# Fitting a nanobody to a helical face of UPF0147 protein LS215_1454

This site asks a binder to cover small hydrophobic patches while also accommodating amide side chains and a cluster of arginines, which are costly to bury without partners. It lies on a mostly helical face of the target, UPF0147 protein LS215_1454 from Saccharolobus islandicus, and the binder is a 119-residue nanobody. All structures and binding outcomes here are computed predictions, and none comes from an assay.

Target sequence: MSMPYDNEAKIKQAVILLQKIVNDTSVPRNIRRAATDAIRNLQDLGLSPAVRAANAIGILEDISQDPNMPTHARISIWNVVSILETVKD

Starting nanobody: EVQLVESGGGVVQPGGSLRLSCAASGFTFSNSIMSWVRQAPGKGPEWVSSIFLSGFPTMYADSVKGRFTISRDNSKNTLYLQMNSLRPEDTALYYCAKDLGPDDDFDRSSQGTLVTVSS

Predicted complex (target, then binder):
Amino acid sequence: MSMPYDNEAKIKQAVILLQKIVNDTSVPRNIRRAATDAIRNLQDLGLSPAVRAANAIGILEDISQDPNMPTHARISIWNVVSILETVKD
Amino acid sequence: EVQLVESGGGVVQPGGSLRLSCAASGFTFSNSIMSWVRQAPGKGPEWVSSIFLSGFPTMYADSVKGRFTISRDNSKNTLYLQMNSLRPEDTALYYCAKDLGPDDDFDRSSQGTLVTVSS
């Protein structure tokens, strides 16, 4: 029987969503780099799932202050943060 | 020290296939984004493909999508590039790069492996 929560499934979903930002050339380069860095943090298996999620959220919330962020990228990042906020140890 | 050693290059006819390998040492391979880069004679470096820590996501230059497949084996510290349906314009020196993606500048720090596609 699996646990009621599946932290790694949530993290994988977040990575899939972030990949779309990384591959979207209409998104400014600095925002794509932040998405890349968030994925790297989510995959750092030396850290617990909640710590990985918290680190990625920090990166994404910081870049969300950029006034040049396109609306569609902002919405995607909000969806990612929403998923990651449910990752608990 | 970081070392990257490429192999698997050679001469093939158009439409042929090659599989490149990149043996890595001197760093924690499983914590690095890895990329393939190529440099045709007289041209600057061109990003080809990247792969994230766990083997996904993967990313490809438009010129190679559908023909090339990047993969990694973290237990062997080895990066791979499967190249199918090769074309003369794929002729280049291929090398791997640590922690660099499509938006970065590339400085070759290894010898690379030469791929020649000729009719």

Numbering runs sequentially along each chain, without an antibody scheme. At the start, the nanobody's stretch from F52 to M59 lies across target residues including V15, Q19, V22, I39 and Q43, while its D103 and D104 pair with target R32 and R33, respectively. Each mutant is made from the best design so far, the parent, and compared with it.

## 1. S54L/G101L/D104R

Predicted affinity following S54L/G101L/D104R turns out far higher than that of the starting design. Binder position 54 trades a hydrogen bond to target Q43 for leucine packing against Q43 and L45. L101 rests on target T36, where glycine had no lasting contact. R104 replaces a salt bridge to target R33 with a nearby like charge, and binder D103 loses its backbone hydrogen bond with R33.

The added nonpolar contact plausibly outweighs the polar losses, though this mutant alone cannot apportion the credit. It becomes the parent.

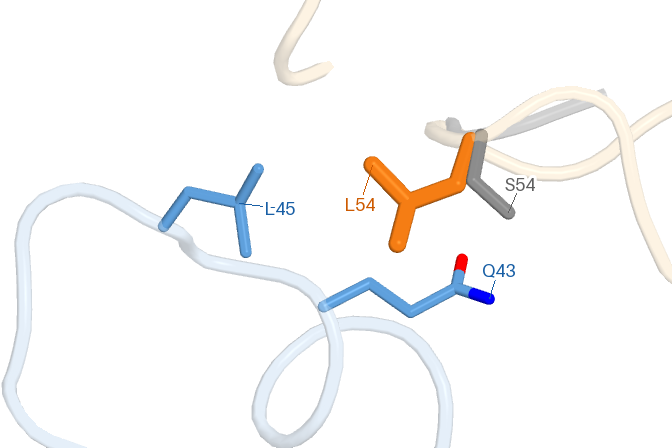
S54L beside target Q43 and L45, with the old side chain in gray, the new one in orange and target residues in blue. The close-ups each come from a single predicted structure, whose polar contacts are dashed; only those that persist from model to model count as bonds in the text.

## 2. L54A

The L54A mutant's affinity is estimated to be far lower than the parent's. Leucine reaches target Q43 and L45, whereas with alanine the nanobody cannot be placed reliably. A methyl group is presumably too short to cover that patch, which suggests that L54 matters a good deal to this interface. The leucine stays.

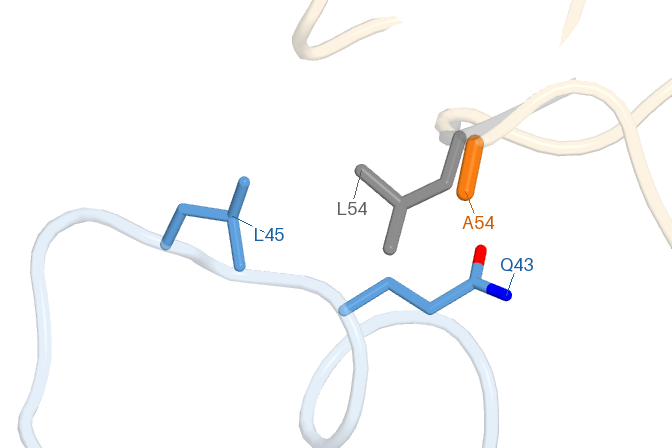
L54A, shown with target Q43 and L45.

## 3. R104G

What is modeled here is R104G, and it appears to leave binding about the same. Glycine removes the positive charge beside target R33 and makes no stable contact itself, while binder M59 slips off target N23. The arginine therefore seems to offer little net benefit and is an unlikely source of the first mutant's gain. The parent keeps R104.

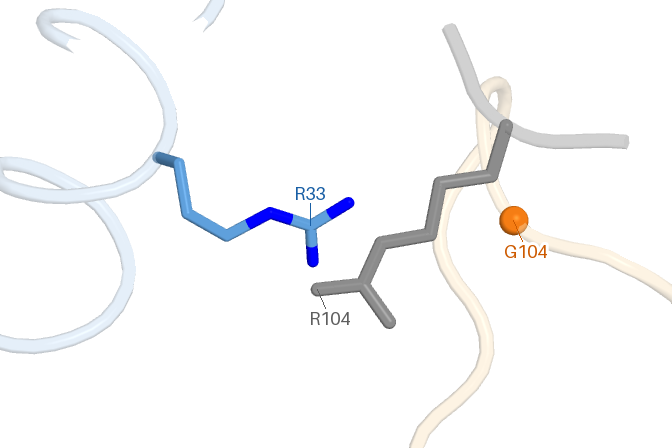
R104G, shown with target R33.

## 4. N31K

In the N31K mutant, predicted recognition of the target is better. Asparagine only grazes target R40 and D44, but lysine forms a salt bridge with D44. Its length and positive charge probably let it use an acidic loop residue that the short, neutral amide hardly engages. K31 is carried forward.

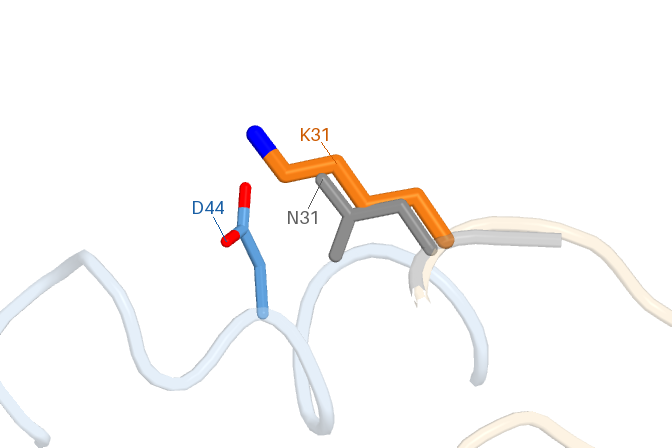
N31K, shown with target D44.

## 5. L53A

According to the structural model, L53A increases binding. Alanine gives up leucine's packing against target R40 and Q43 but keeps the backbone hydrogen bond with Q43. In another loop, binder D103 gains a salt bridge to target R29. One reading is that the smaller side chain lets the whole nanobody settle more favorably, which repays the lost local contact. A53 joins the parent.

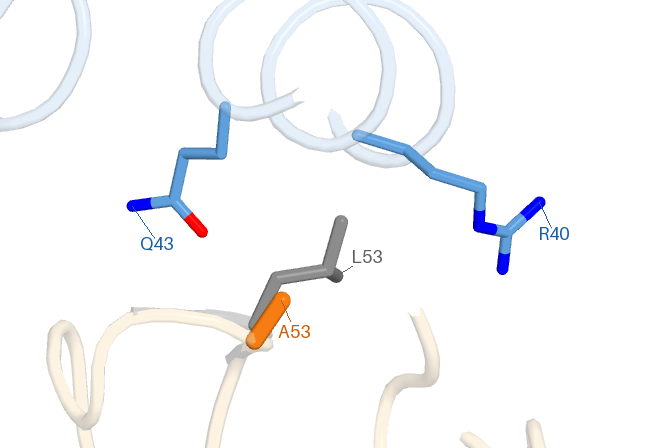
L53A, shown with target R40 and Q43.

## 6. A53L/L54V/R104D

Computed affinity following A53L/L54V/R104D turns out lower. L53 again lies against target R40 and Q43, and D104 pairs with target R33. V54 still touches target Q43 and L45 but lacks the backbone hydrogen bond seen with leucine.

Elsewhere, binder T58 and L101 gain contacts, but the salt bridges from binder K31 to target D44 and from binder D103 to target R29 disappear. The loss is consistent with undoing the helpful L53A change, although the other changes may contribute. None is kept.

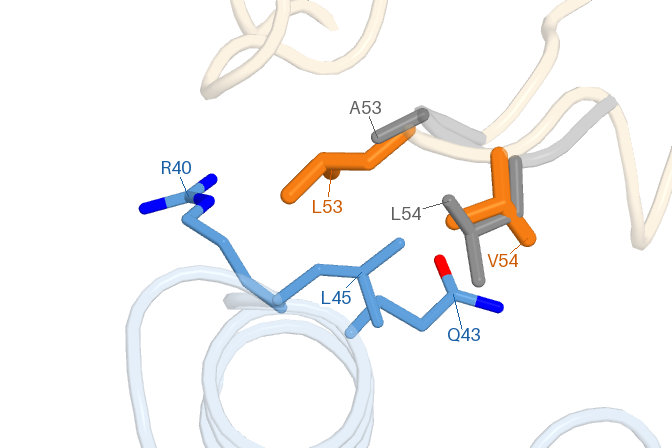
L54V and A53L, shown with target R40, Q43 and L45.

## 7. L54V/F56H/R104D

The affinity of L54V/F56H/R104D is estimated to be far below the parent's. H56 keeps a backbone hydrogen bond with target Q43 but loses phenylalanine's contact with target K12 and V15. Binder positions 53 and 54 both lose their backbone hydrogen bonds with Q43. D104 pairs with target R29 and R33, while binder D103 gives up its salt bridge and packing with R29.

Binder I33 and L101 pick up contacts, evidently not enough to compensate. A polar imidazole may be a poor cover for valine and the aliphatic stem of lysine, but F56H is not tested alone. The parent stands.

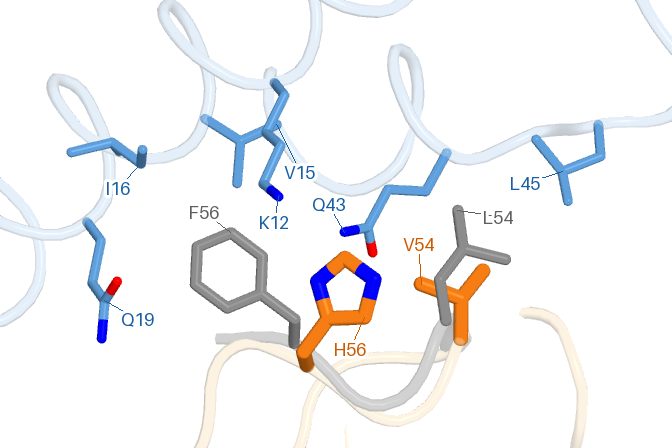
L54V and F56H, shown with target K12, V15, I16, Q19, Q43 and L45.

## 8. A53H

The change modeled in this case is A53H, and it appears to impair binding severely. Alanine's position carries a backbone hydrogen bond with target Q43, whereas histidine yields no trustworthy arrangement of the complex. Since alanine also outperforms leucine, the likely explanation is limited room beside target R40 and Q43, where a rigid ring would be especially awkward. A53 is retained.

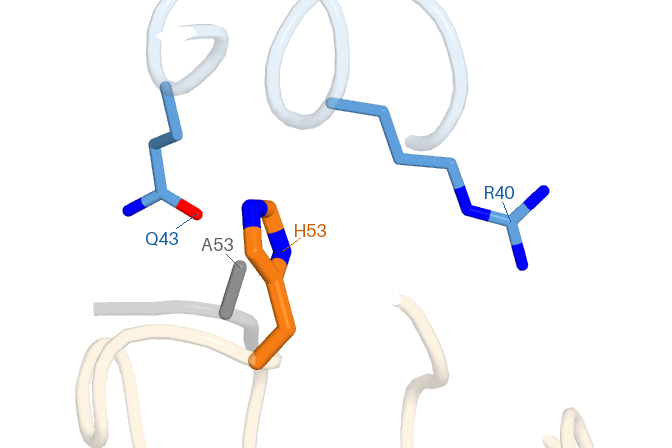
A53H, shown with target R40 and Q43.

## 9. D103W

In the D103W mutant, predicted recognition is far poorer. The parent's aspartate forms salt bridges with target R29 and R32, and also engages R29 through packing and a backbone hydrogen bond. Tryptophan removes the charge and adds considerable bulk, and the resulting placement is too uncertain to interpret. The small carboxylate probably anchors this loop among the arginines, and it stays.

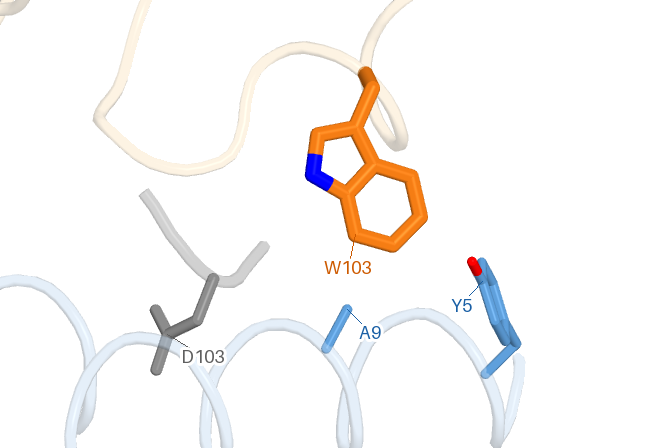
D103W with target Y5 and A9, the old binder laid onto the new pose.

## 10. L54W

The structural model indicates that L54W greatly decreases binding. Leucine's fit against target Q43 and L45 gives way to a complex with no dependable geometry. With alanine and tryptophan both faring badly, this patch seems to need a particular size and shape, beyond mere hydrophobicity. L54 remains.

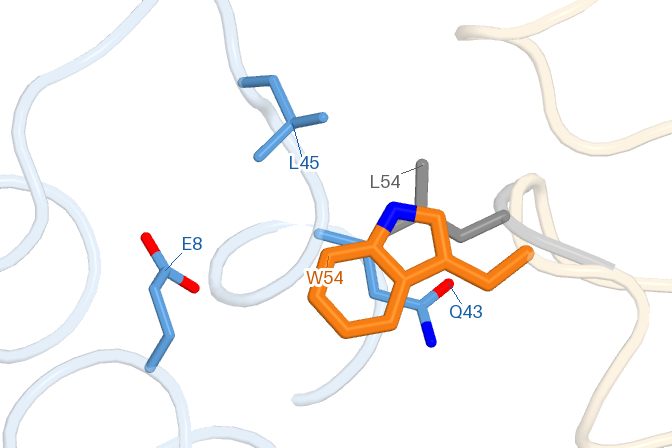
L54W, shown with target E8, Q43 and L45.

## 11. M59N

Predicted affinity after M59N comes out lower. Methionine lies along target V22 and N23, while asparagine hydrogen-bonds to N23 and leaves V22. Binder P57, T58 and L101 gain contacts, but D103 loses its salt bridge to target R29. The new hydrogen bond has to compete with water and may be worth less than methionine's nonpolar contact. The parent keeps M59.

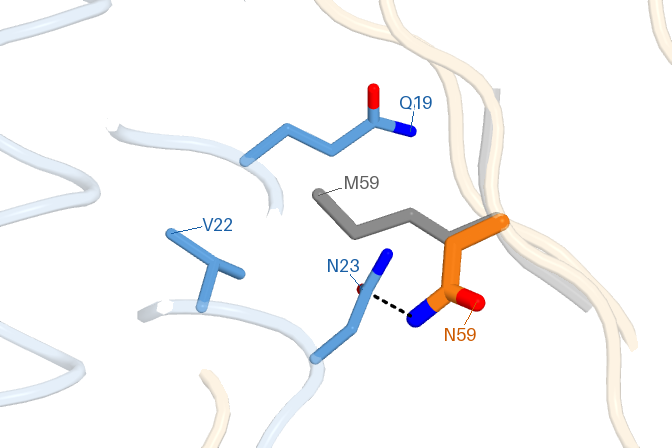
M59N, shown with target Q19, V22 and N23.

## 12. P57V/D103E/R104M

The P57V/D103E/R104M mutant is estimated to bind far more weakly than the parent. In the parent, P57 sits against target V15 and Q19, D103 pairs with target R29 and R32, and R104 lies near target R33 and R40. The mutant has no reliable docking to compare with this. Losing proline could loosen its loop, and glutamate could carry the charge too far out, but these effects cannot be separated. All three changes are dropped.

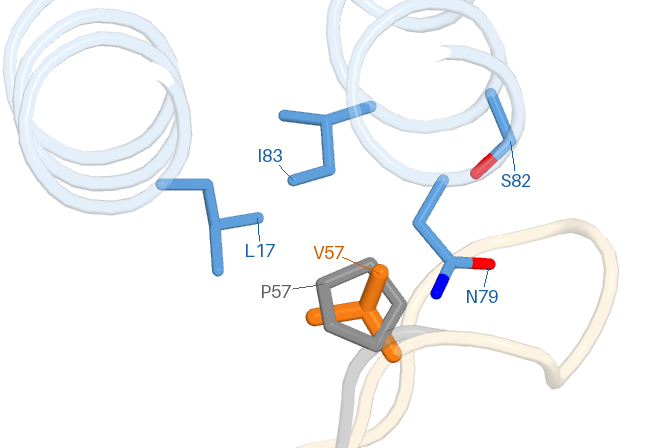
P57V with target L17, N79, S82 and I83, the old binder superimposed on the new pose.

## 13. T58Y

Here the model is of T58Y, which appears to weaken binding sharply. Threonine only brushes target Q19, and with tyrosine a backbone hydrogen bond forms there. Binder I33, P57 and L100 also gain packing. Against that, binder A53 loses its hydrogen bond with target Q43, and binder M59 and D103 lose their packing with target V22 and R29, respectively. The interface may be shifting, but these mixed contacts do not explain so large a drop. T58 stays.

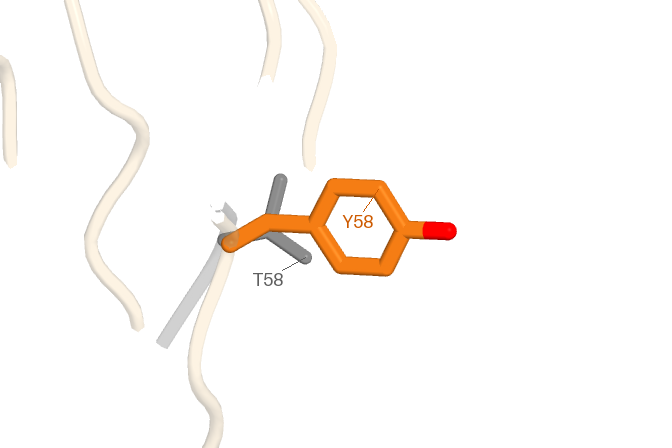
T58Y, with no target residue close enough to be drawn.

## 14. I33G/F56A/P57L

With I33G/F56A/P57L, computed recognition of the target is much poorer. In the parent, I33 only skims target T36 and R40, while F56 and P57 together cover target K12, V15 and Q19. The mutant finds no convincing binding mode. Removing the aromatic ring and the neighboring proline plausibly dismantles that surface, though glycine at 33 could also unsettle the nanobody. The parent is unchanged.

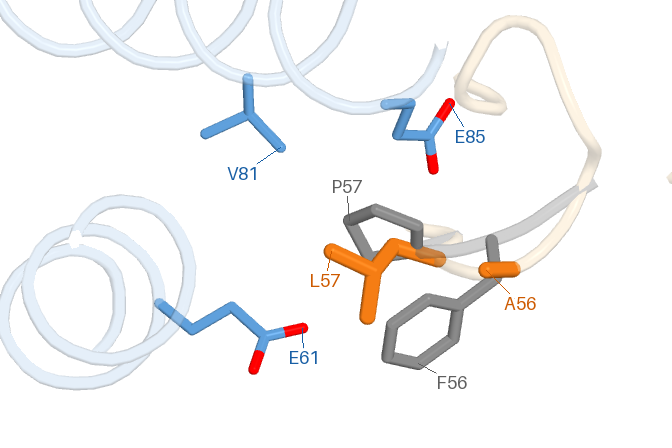
P57L and F56A with target E61, V81 and E85, the old binder overlaid on the new pose.

## 15. R104D

According to the model, R104D slightly decreases binding. Arginine sits near the like charges of target R33 and R40, whereas aspartate forms salt bridges with target R29 and R33, and binder K31, P57 and L101 gain packing. However, binder D103 loses its salt bridge to R29, as it does in mutants 6 and 7, which share this change. An adjacent carboxylate may disturb D103, although so small a difference supports only a tentative explanation. R104 is kept.

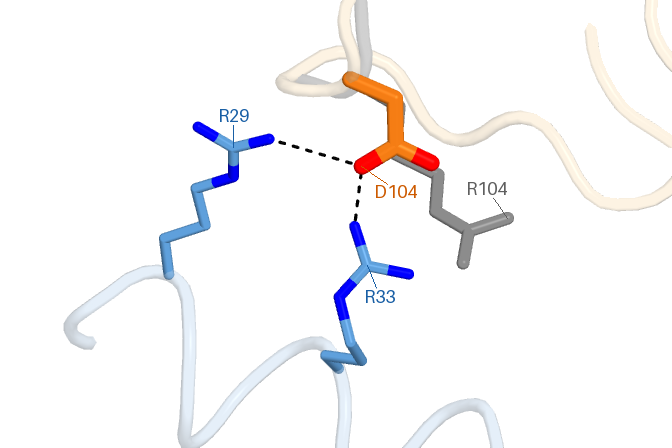
R104D, shown with target R29 and R33.

## What this target wants from a binder

The best design is mutant 5, which carries N31K/L53A/S54L/G101L/D104R. It is predicted to bind far better than the starting nanobody, with a confidently modeled interface.

Final nanobody: EVQLVESGGGVVQPGGSLRLSCAASGFTFSKSIMSWVRQAPGKGPEWVSSIFALGFPTMYADSVKGRFTISRDNSKNTLYLQMNSLRPEDTALYYCAKDLLPDRDFDRSSQGTLVTVSS

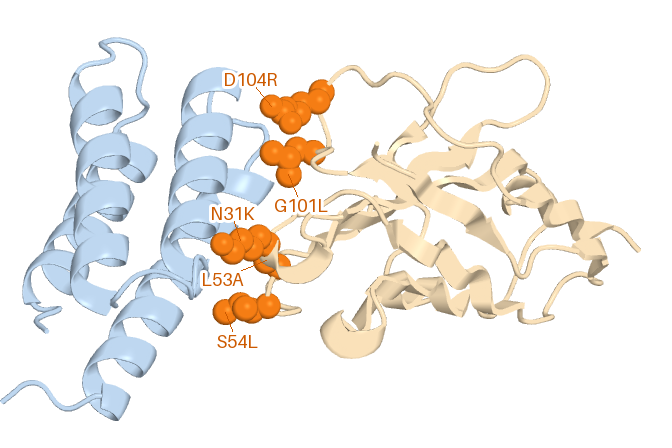
The final complex, with the target in pale blue, the binder in pale orange and side chains that differ from the start as orange spheres.

The predictions favor a closely fitted, largely nonpolar binder loop, held to target Q43 by backbone hydrogen bonds at A53, L54 and F56. Position 53 does best with a small side chain, and position 54 with a leucine against target Q43 and L45. Binder M59 supplies a flexible nonpolar cover for target V22 and N23. Binder F56 and P57 surround target V15, F52 lies on target T36 and I39, and L101 also meets T36, although no single change isolates these residues.

The favored charges are a lysine at binder 31 for target D44 and an aspartate at binder 103 for target R29 and R32. Position 104 matters much less, despite its arginine neighbors on the target. The predictions argue against bulky rings at binder 53, 54, 58 and 103, against trimming L54 to alanine, and against exchanging M59 for a short amide. They also suggest judging any new salt bridge or hydrogen bond together with the contacts lost elsewhere.